Target, a bacterial DUF3303 domain-containing protein: MKKFMVIETFRSGCKDLVYKRFEEKGRLLPQGLNFVESWLEKDGKRCFQLMETNNFSLFEIWIQNWNDLVDFEVIEIGEKPRAK

Starting antibody Fv, with heavy (HC) and light (LC) chains each numbered sequentially: VH: EVQLQESGPSLVKPSQTLSLTCSVTGDLITRKFFSWIRKFPGNKLEYMGYISNSGRTYYHPSLKSRISITRDTSKNQHYLQLSSVTTEDTATYYCANTARGYWGEGTLVTVSA VL: DIVLTQSPATLSVTPGDSVSLSCRASQSVYNIFHWYQQKSHESPRLLIKYATTLNSGIPSRFSGSGSGTDFTLSINSVETEDFGMYFCQQLYKDPYTFGGGTKLEIK

The two are predicted to dock like this:
């Protein structure tokens, strides 16, 4: 499975709406896109979310459920950093 | 409401590069995936590729050596380049977000000597 | 690539008839599957999303069923405005693919 760091930035005034939708409907993940772990940025403005999939286009399917409330950046995780 | 509009030349000579622009209004291109699709004579649709909200591209394997999709976020536009065209590339070209059903009007591009 | 096979290629009907169009996928696409209509000189129009959900503004005579590999678009009492091409699309796996289309024509 390829891994991705997803940076979620709550749109202004939308954080509570994100939690309400999550509470009512869950993550709304399509089959084949997996949640691994997430961490809220200390000031609460962003969430960092580790996800995995072999079908990158599933991010389109997933983010359309949330992009009215959240801005997304999806970054594929590459090789571990190398020592000198 | 998201609106899409294709622009570019309607006639291209064989071996040259086809270049099209998709102008997007109603939302930022950094918030959605946008794709290029073409319809051949005979009503066959081919999904050519996409550019993601983050700028990652995917290309249909049959086109991978000839296709490039890029964007300019300051202009809210994305671009298709298809190199080394032949008459078999004659088609109506659409920019779209097919997951949401948003399509441009389409532009006919004829490849002819 | 996931191949979508539509049948029949052409369907000739009289207004008022009820019809079904088939699309079969070469592997499971779950419900990540759309139906489009395209009339002459128009852009494609999304009819059914996620196999079964009627898109906003689409008449209720259209419906979708199926999941996995076998999908059906049904039109209850065809109207004259319904003639044109119908395409299925899978959005589960890169690249997205379309079926070859079914032409619905008046007879």
């Amino acid at each position: 499975m390829k891994k991705f760091m997803v940076i979620e930035t709550f749109r202004s005034g939308c954080k509570d709406l994100v939690y309400k939708r999550f509470e009512e409907k869950g993550r709304l993940l399509p089959q084949g896109l997996n949640f691994v772990e997430s961490w809220l940025e200390k000031d609460g403005k962003r969430c960092f979310q580790l996800m995995e999939t072999n079908n990158f286009s599933l991010f389109e399917i997933w983010i359309q459920n949330w992009n009215d409330l959240v801005d997304f950046e999806v970054i594929e995780i590459g090789e571990k950093p190398r020592a000198k | 409401e998201v609106q899409l509009q294709e622009s570019g030349p309607s006639l291209v000579k064989p071996s040259q590069t086809l270049s099209l622009t998709c102008s997007v209004t109603g939302d930022l291109i950094t918030r959605k995936f946008f794709s290029w699709i073409r319809k051949f004579p005979g009503n066959k649709l081919e999904y050519m590729g996409y550019i993601s909200n983050s700028g990652r591209t995917y290309y249909h394997p049959s086109l991978k050596s000839r296709i490039s999709i890029t964007r300019d976020t300051s202009k809210n536009q994305h671009y298709l380049q298809l190199s080394s065209v032949t008459t078999e590339d004659t088609a109506t070209y659409y920019c779209a977000n097919t997951a949401r059903g948003y399509w441009g009007e389409g532009t006919l591009v004829t490849v002819s000597a | 690539d996931i191949v979508l096979t539509q049948s029949p290629a052409t369907l000739s009907v009289t207004p008022g008839d009820s019809v079904s169009l088939s699309c079969r996928a070469s592997q499971s696409v779950y419900n990540i599957f759309h139906w489009y209509q395209q009339k002459s000189h128009e852009s494609p129009r999304l009819l059914i999303k996620y196999a079964t959900t009627l898109n906003s503004g689409i008449p209720s005579r259209f419906s979708g069923s199926g999941s996995g590999t076998d999908f059906t678009l049904s039109i209850n009492s065809v109207e004259t405005e319904d003639f044109g091409m119908y395409f299925c699309q899978q959005l589960y796996k890169d690249p997205y693919t379309f079926g070859g289309g079914t032409k619905l024509e008046i007879k």

All structures and effects described here come from computation, not from experiment.

## Design 1: HC N97F and LC Y92S

HC N97 in CDR-H3 hydrogen-bonds to target E60, and LC Y92 in CDR-L3 rests against target L58. Does the N97F/Y92S variant outperform the starting template at binding?

Prediction: No, it underperforms. F97 meets target Q64, and the S92 backbone bonds to target N55. Both original contacts disappear, as does HC R100's bond to target N67, so the cost cannot be assigned to one mutation.

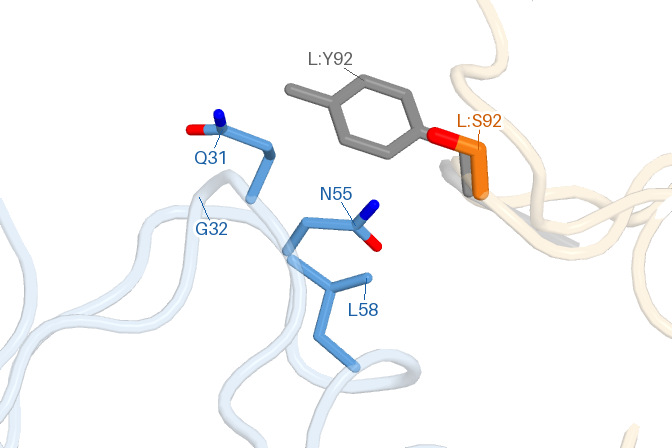
LC Y92S near target Q31, N55 and L58, with the old side chain gray, the new one orange and target residues blue. Each close-up shows one of several predicted models, with close polar atoms joined by dashes; a bond that most other predictions lack is treated as absent in the text.

## Design 2: LC I32K

LC I32 in CDR-L1 lies against target I61. Would I32K make a stronger or a weaker candidate for binding?

Prediction: Much weaker, it seems. Lysine touches target P30 and I61, but LC L91 leaves I61, and HC N97 and R100 lose their bonds to target E60 and N67. A charge probably sits poorly in this nonpolar patch.

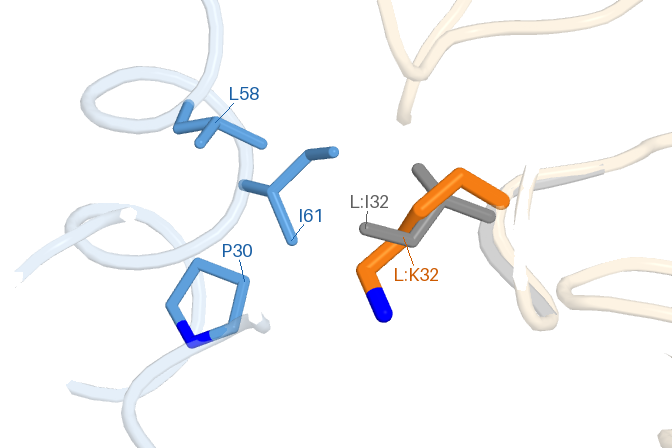
LC I32K with target P30, L58 and I61.

## Design 3: HC R31Y and F33L

In CDR-H1, HC R31 forms a salt bridge with target D71, bonds through its backbone to target N67, and lies against the like-charged target R11. HC F33 nestles among target F56, F59, E60 and I63. Do R31Y and F33L leave the target bound more firmly?

Prediction: No, far less firmly. No reliable binding arrangement emerges. Losing the charge pair, the aromatic bulk at 33, or both could be responsible.

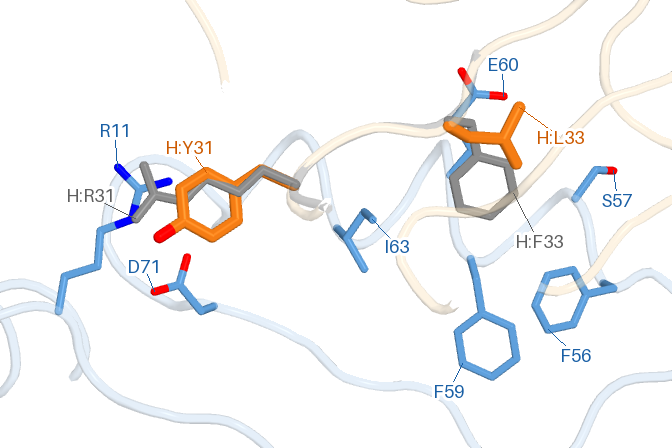
HC R31Y and F33L laid onto the template's pose, near target R11, F56, E60 and D71.

## Design 4: HC Y50I and S52N

In CDR-H2, HC Y50 covers target F56 and S57, while HC S52 also touches F56. Do Y50I and S52N sacrifice binding strength?

Prediction: Yes, a great deal. The variant's position on the target is uncertain. Removing a ring and enlarging a small residue may each spoil the fit around F56.

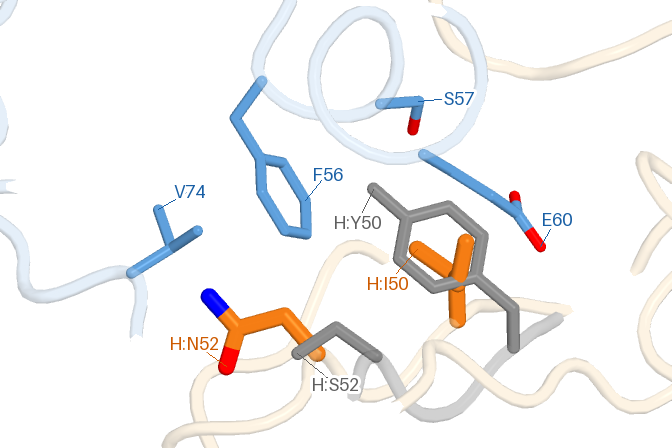
HC Y50I and S52N with target F56, S57, E60 and V74.

## Design 5: HC R31W

HC R31 contacts target R11 and N67 and pairs with target D71. Does R31W outperform the template?

Prediction: No, it underperforms badly. Tryptophan lies against target F56, E60, I63 and V74 instead. HC F33 shifts off target F59, and HC N53 loses its bond to the target F72 backbone. The bulky ring apparently unsettles its neighbors while giving up the salt bridge.

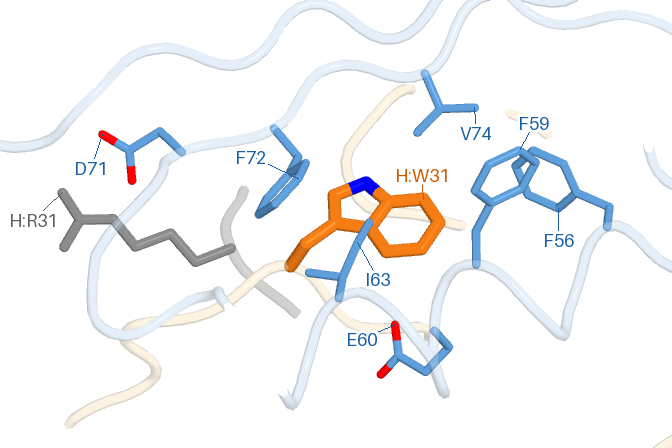
HC R31W with target F56, E60, I63, D71 and V74.

## Design 6: HC S54N and T98L

HC S54 in CDR-H2 bonds to the backbone of target V74, while HC T98 in CDR-H3 has no consistent target contact. Would S54N with T98L make a stronger or a weaker candidate?

Prediction: Stronger, it seems, and this becomes the template. N54 bonds to the backbones of target F72 and V74 and touches E73 between them. The HC L98 and A99 backbones bond to target E60, although HC N97, HC R100 and LC Y50 lose hydrogen bonds. Either mutation, or both, may supply the gain.

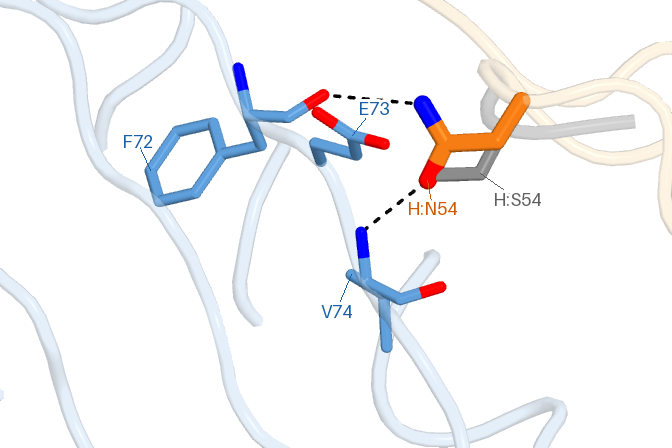
HC S54N beside target F72, E73 and V74.

## Design 7: LC I32L

LC I32 leans on target I61. Does I32L leave the target bound more firmly than the new template does?

Prediction: No, about as firmly, so the template stays. Leucine trades I61 for target P30. Given the lysine result, nonpolar character seems to matter more here than exact shape.

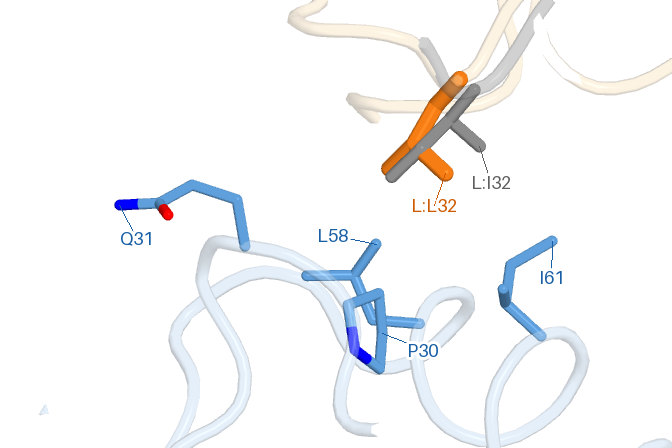
LC I32L with target P30, Q31, L58 and I61.

## Design 8: LC Y30L and Y92T

LC Y30 in CDR-L1 rests on target Q31, and LC Y92 on target L58. Do Y30L and Y92T sacrifice binding strength?

Prediction: Yes, strength is sacrificed. L30 still reaches Q31, but T92 only grazes target N55, and LC K93 loses its contact there. Uncovering L58 is a plausible cause, though Y30L may contribute.

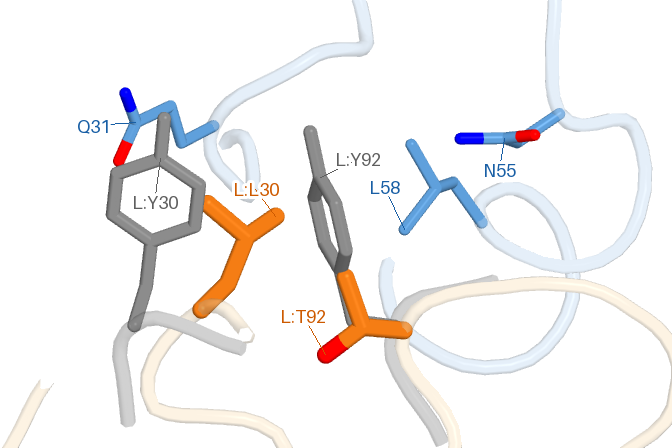
LC Y30L and Y92T with target Q31, N55 and L58.

## Design 9: HC F33L and Y50N

HC F33 and Y50 both press on target F56, with F33 also reaching target F59, E60 and I63, and Y50 target S57. Does F33L/Y50N outperform the template?

Prediction: No, it falls far short. No dependable model of the complex results. The helical surface probably needs broad aromatic cover, though neither ring is tested alone.

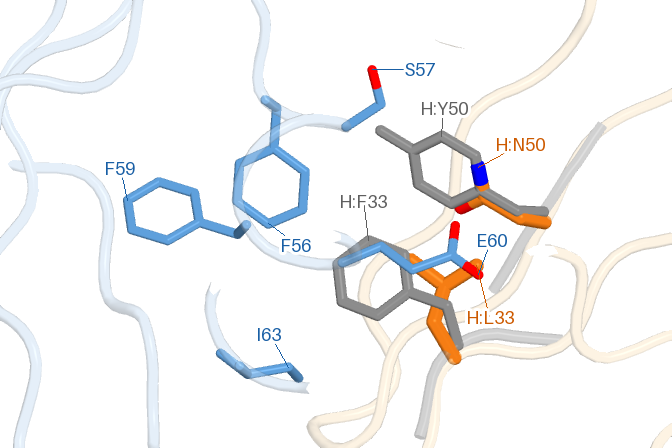
HC F33L and Y50N laid onto the template's pose, near target F56, S57, F59, E60 and I63.

## Design 10: HC L98N and LC I32L

HC L98 bonds to target E60 through its backbone, and LC I32 touches target I61. Would L98N with I32L make a stronger or a weaker candidate?

Prediction: Neither; it seems equivalent, and the template stands. N98 keeps the bond, which needs no particular side chain, and L32 again moves to target P30. HC F33 and N53 leave target I63 without evident cost.

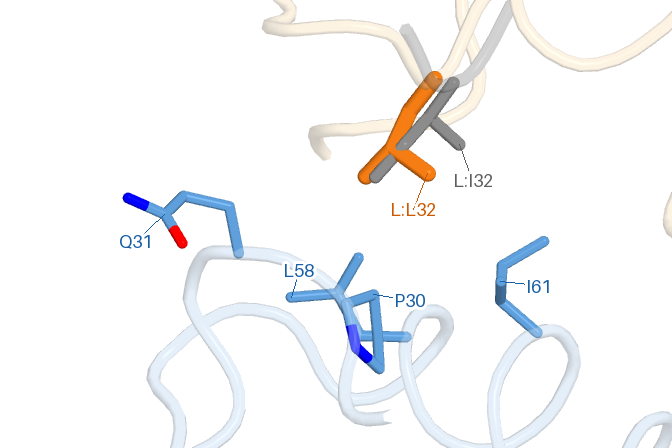
LC I32L among target P30, Q31, L58 and I61.

## Design 11: LC K93E

LC K93 in CDR-L3 lies against target N55. Does K93E leave the target bound more firmly?

Prediction: No, just as firmly, so it is not kept. Glutamate merely brushes target N55 and S57. With no charged partner here, reversing the charge appears to matter little.

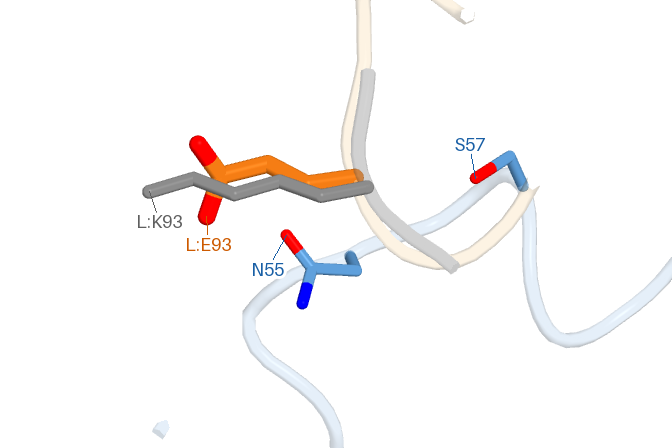
LC K93E near target N55 and S57.

## Design 12: HC R100Y and LC Y92L

HC R100 in CDR-H3 touches target Q64, and LC Y92 covers target L58. Do R100Y and Y92L sacrifice binding strength?

Prediction: Yes, heavily. Y100 keeps the Q64 contact and bonds to its backbone, but L92 only skims its surroundings. HC L98's bond to target E60 and the contacts with target I63 also go. Every design replacing Y92 has fared worse, suggesting that its ring matters, but each carries a second mutation.

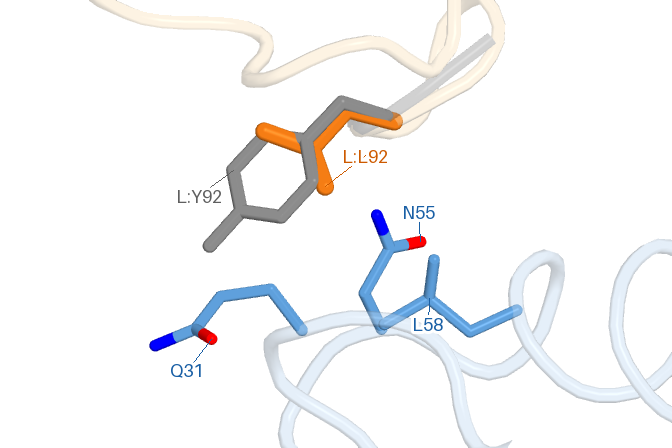
LC Y92L with target Q31, N55 and L58.

## Design 13: LC Y50F and Y96F

LC Y50 in CDR-L2 sits against target I61. LC Y96 in CDR-L3 touches target S57 and hydrogen-bonds to target E60. Does Y50F/Y96F outperform the template?

Prediction: No, they perform alike, and the template is unchanged. Both rings keep their packing. Position 96 and HC L98 lose their E60 bonds, while HC R100 gains one to target Q64. Neither hydroxyl seems essential.

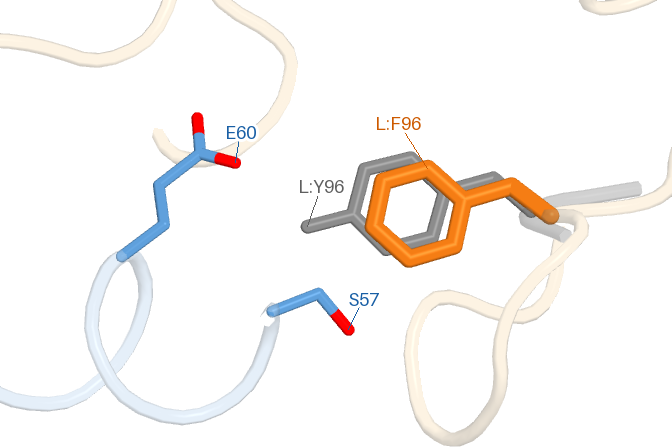
LC Y96F with target S57 and E60.

## Design 14: HC S52T

HC S52 tucks against target F56. Would S52T make a stronger or a weaker candidate?

Prediction: Much weaker, it seems. Threonine still touches F56, while HC F33 and N53 leave target I63. That loss is tolerated in design 10, so the contacts do not explain the drop. The added methyl may crowd a tight space.

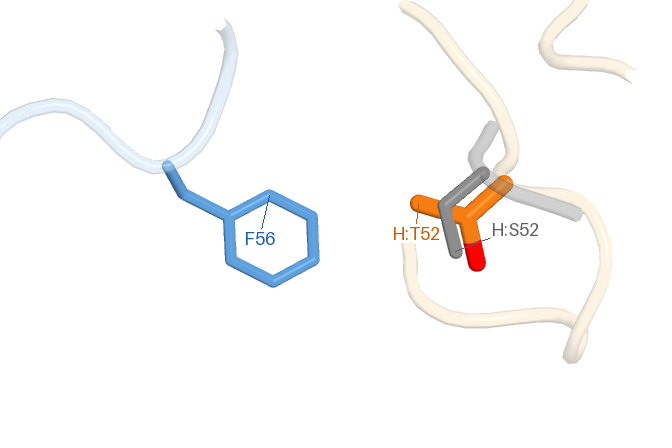
HC S52T against target F56.

## Design 15: LC D94E

LC D94 in CDR-L3 hydrogen-bonds to target S57. Does D94E leave the target bound more firmly?

Prediction: No, about as firmly, so aspartate stays. E94 touches S57 without the bond, and HC L98 loses its bond to target E60. A new bond from the LC Y92 backbone to S57 may compensate.

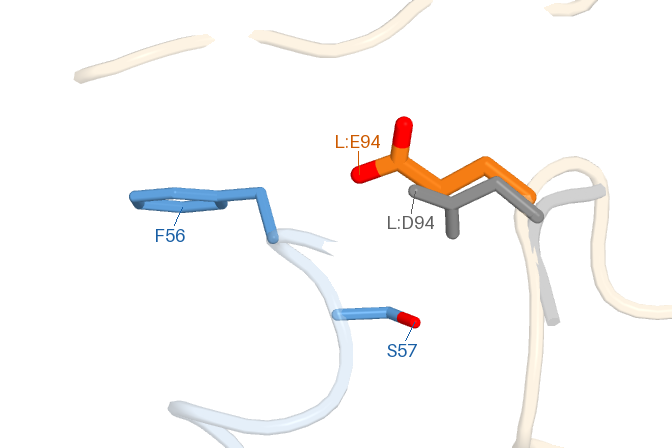
LC D94E near target F56 and S57.

## Design 16: HC N54G

HC N54 bonds to the backbones of target F72 and V74 and touches target E73. Does N54G sacrifice binding strength?

Prediction: No, strength is preserved, though the template keeps asparagine. Glycine makes no lasting target contact, so those bonds seem dispensable and may not explain the gain in design 6.

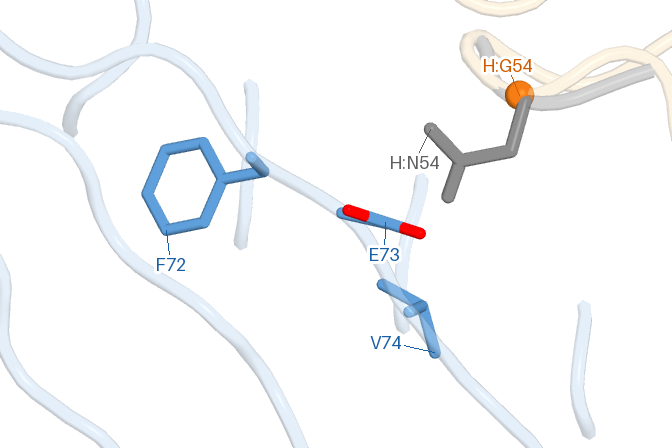
HC N54G beside target F72, E73 and V74.

## Design 17: LC Y96R

LC Y96 rests on target S57 and hydrogen-bonds to target E60. Does Y96R outperform the template?

Prediction: Yes, it outperforms and becomes the template. Arginine forms a salt bridge with E60 and bonds to the S57 backbone, although the contacts with target I63 lapse. Charge pairing probably offers what neither tyrosine nor phenylalanine can.

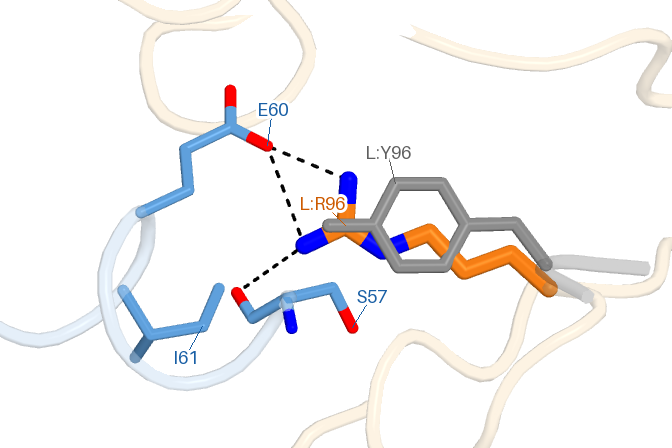
LC Y96R with target S57, E60 and I61.

## What the target wants

The best design combines HC S54N, HC T98L and LC Y96R, and is predicted to bind far better than the start: VH: EVQLQESGPSLVKPSQTLSLTCSVTGDLITRKFFSWIRKFPGNKLEYMGYISNNGRTYYHPSLKSRISITRDTSKNQHYLQLSSVTTEDTATYYCANLARGYWGEGTLVTVSA VL: DIVLTQSPATLSVTPGDSVSLSCRASQSVYNIFHWYQQKSHESPRLLIKYATTLNSGIPSRFSGSGSGTDFTLSINSVETEDFGMYFCQQLYKDPRTFGGGTKLEIK

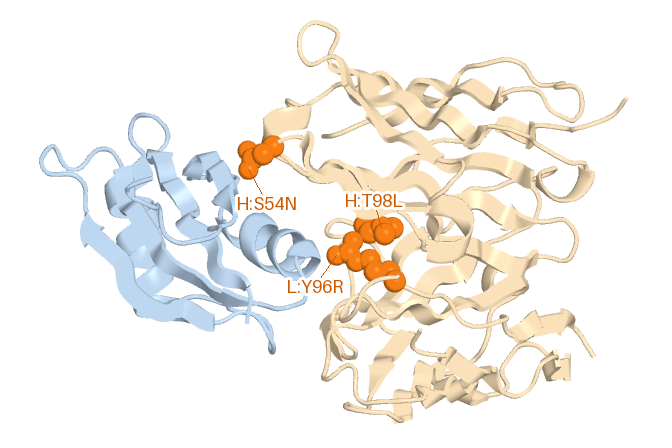
The final complex, with the target pale blue, the binder pale orange and side chains changed from the start as orange spheres.

The predictions favor aromatic cover of the target's helical face: HC F33 and Y50 around target F56, and probably LC Y92 over target L58. Small serine suits HC 52, and a nonpolar residue suits LC 32, near target I61 and P30.

They also favor arginines facing the target's acids. LC R96 with target E60 is the clearest single gain, and HC R31 pairs with target D71. HC R56 pairs with target E76, though it is never varied. HC 54 and 98 and LC 93 and 94 appear more forgiving.

The changes to avoid, by these predictions, are lysine at LC 32, a bulky aromatic at HC 31, extra bulk at HC 52 and, less certainly, removing the rings that cover target F56 and L58.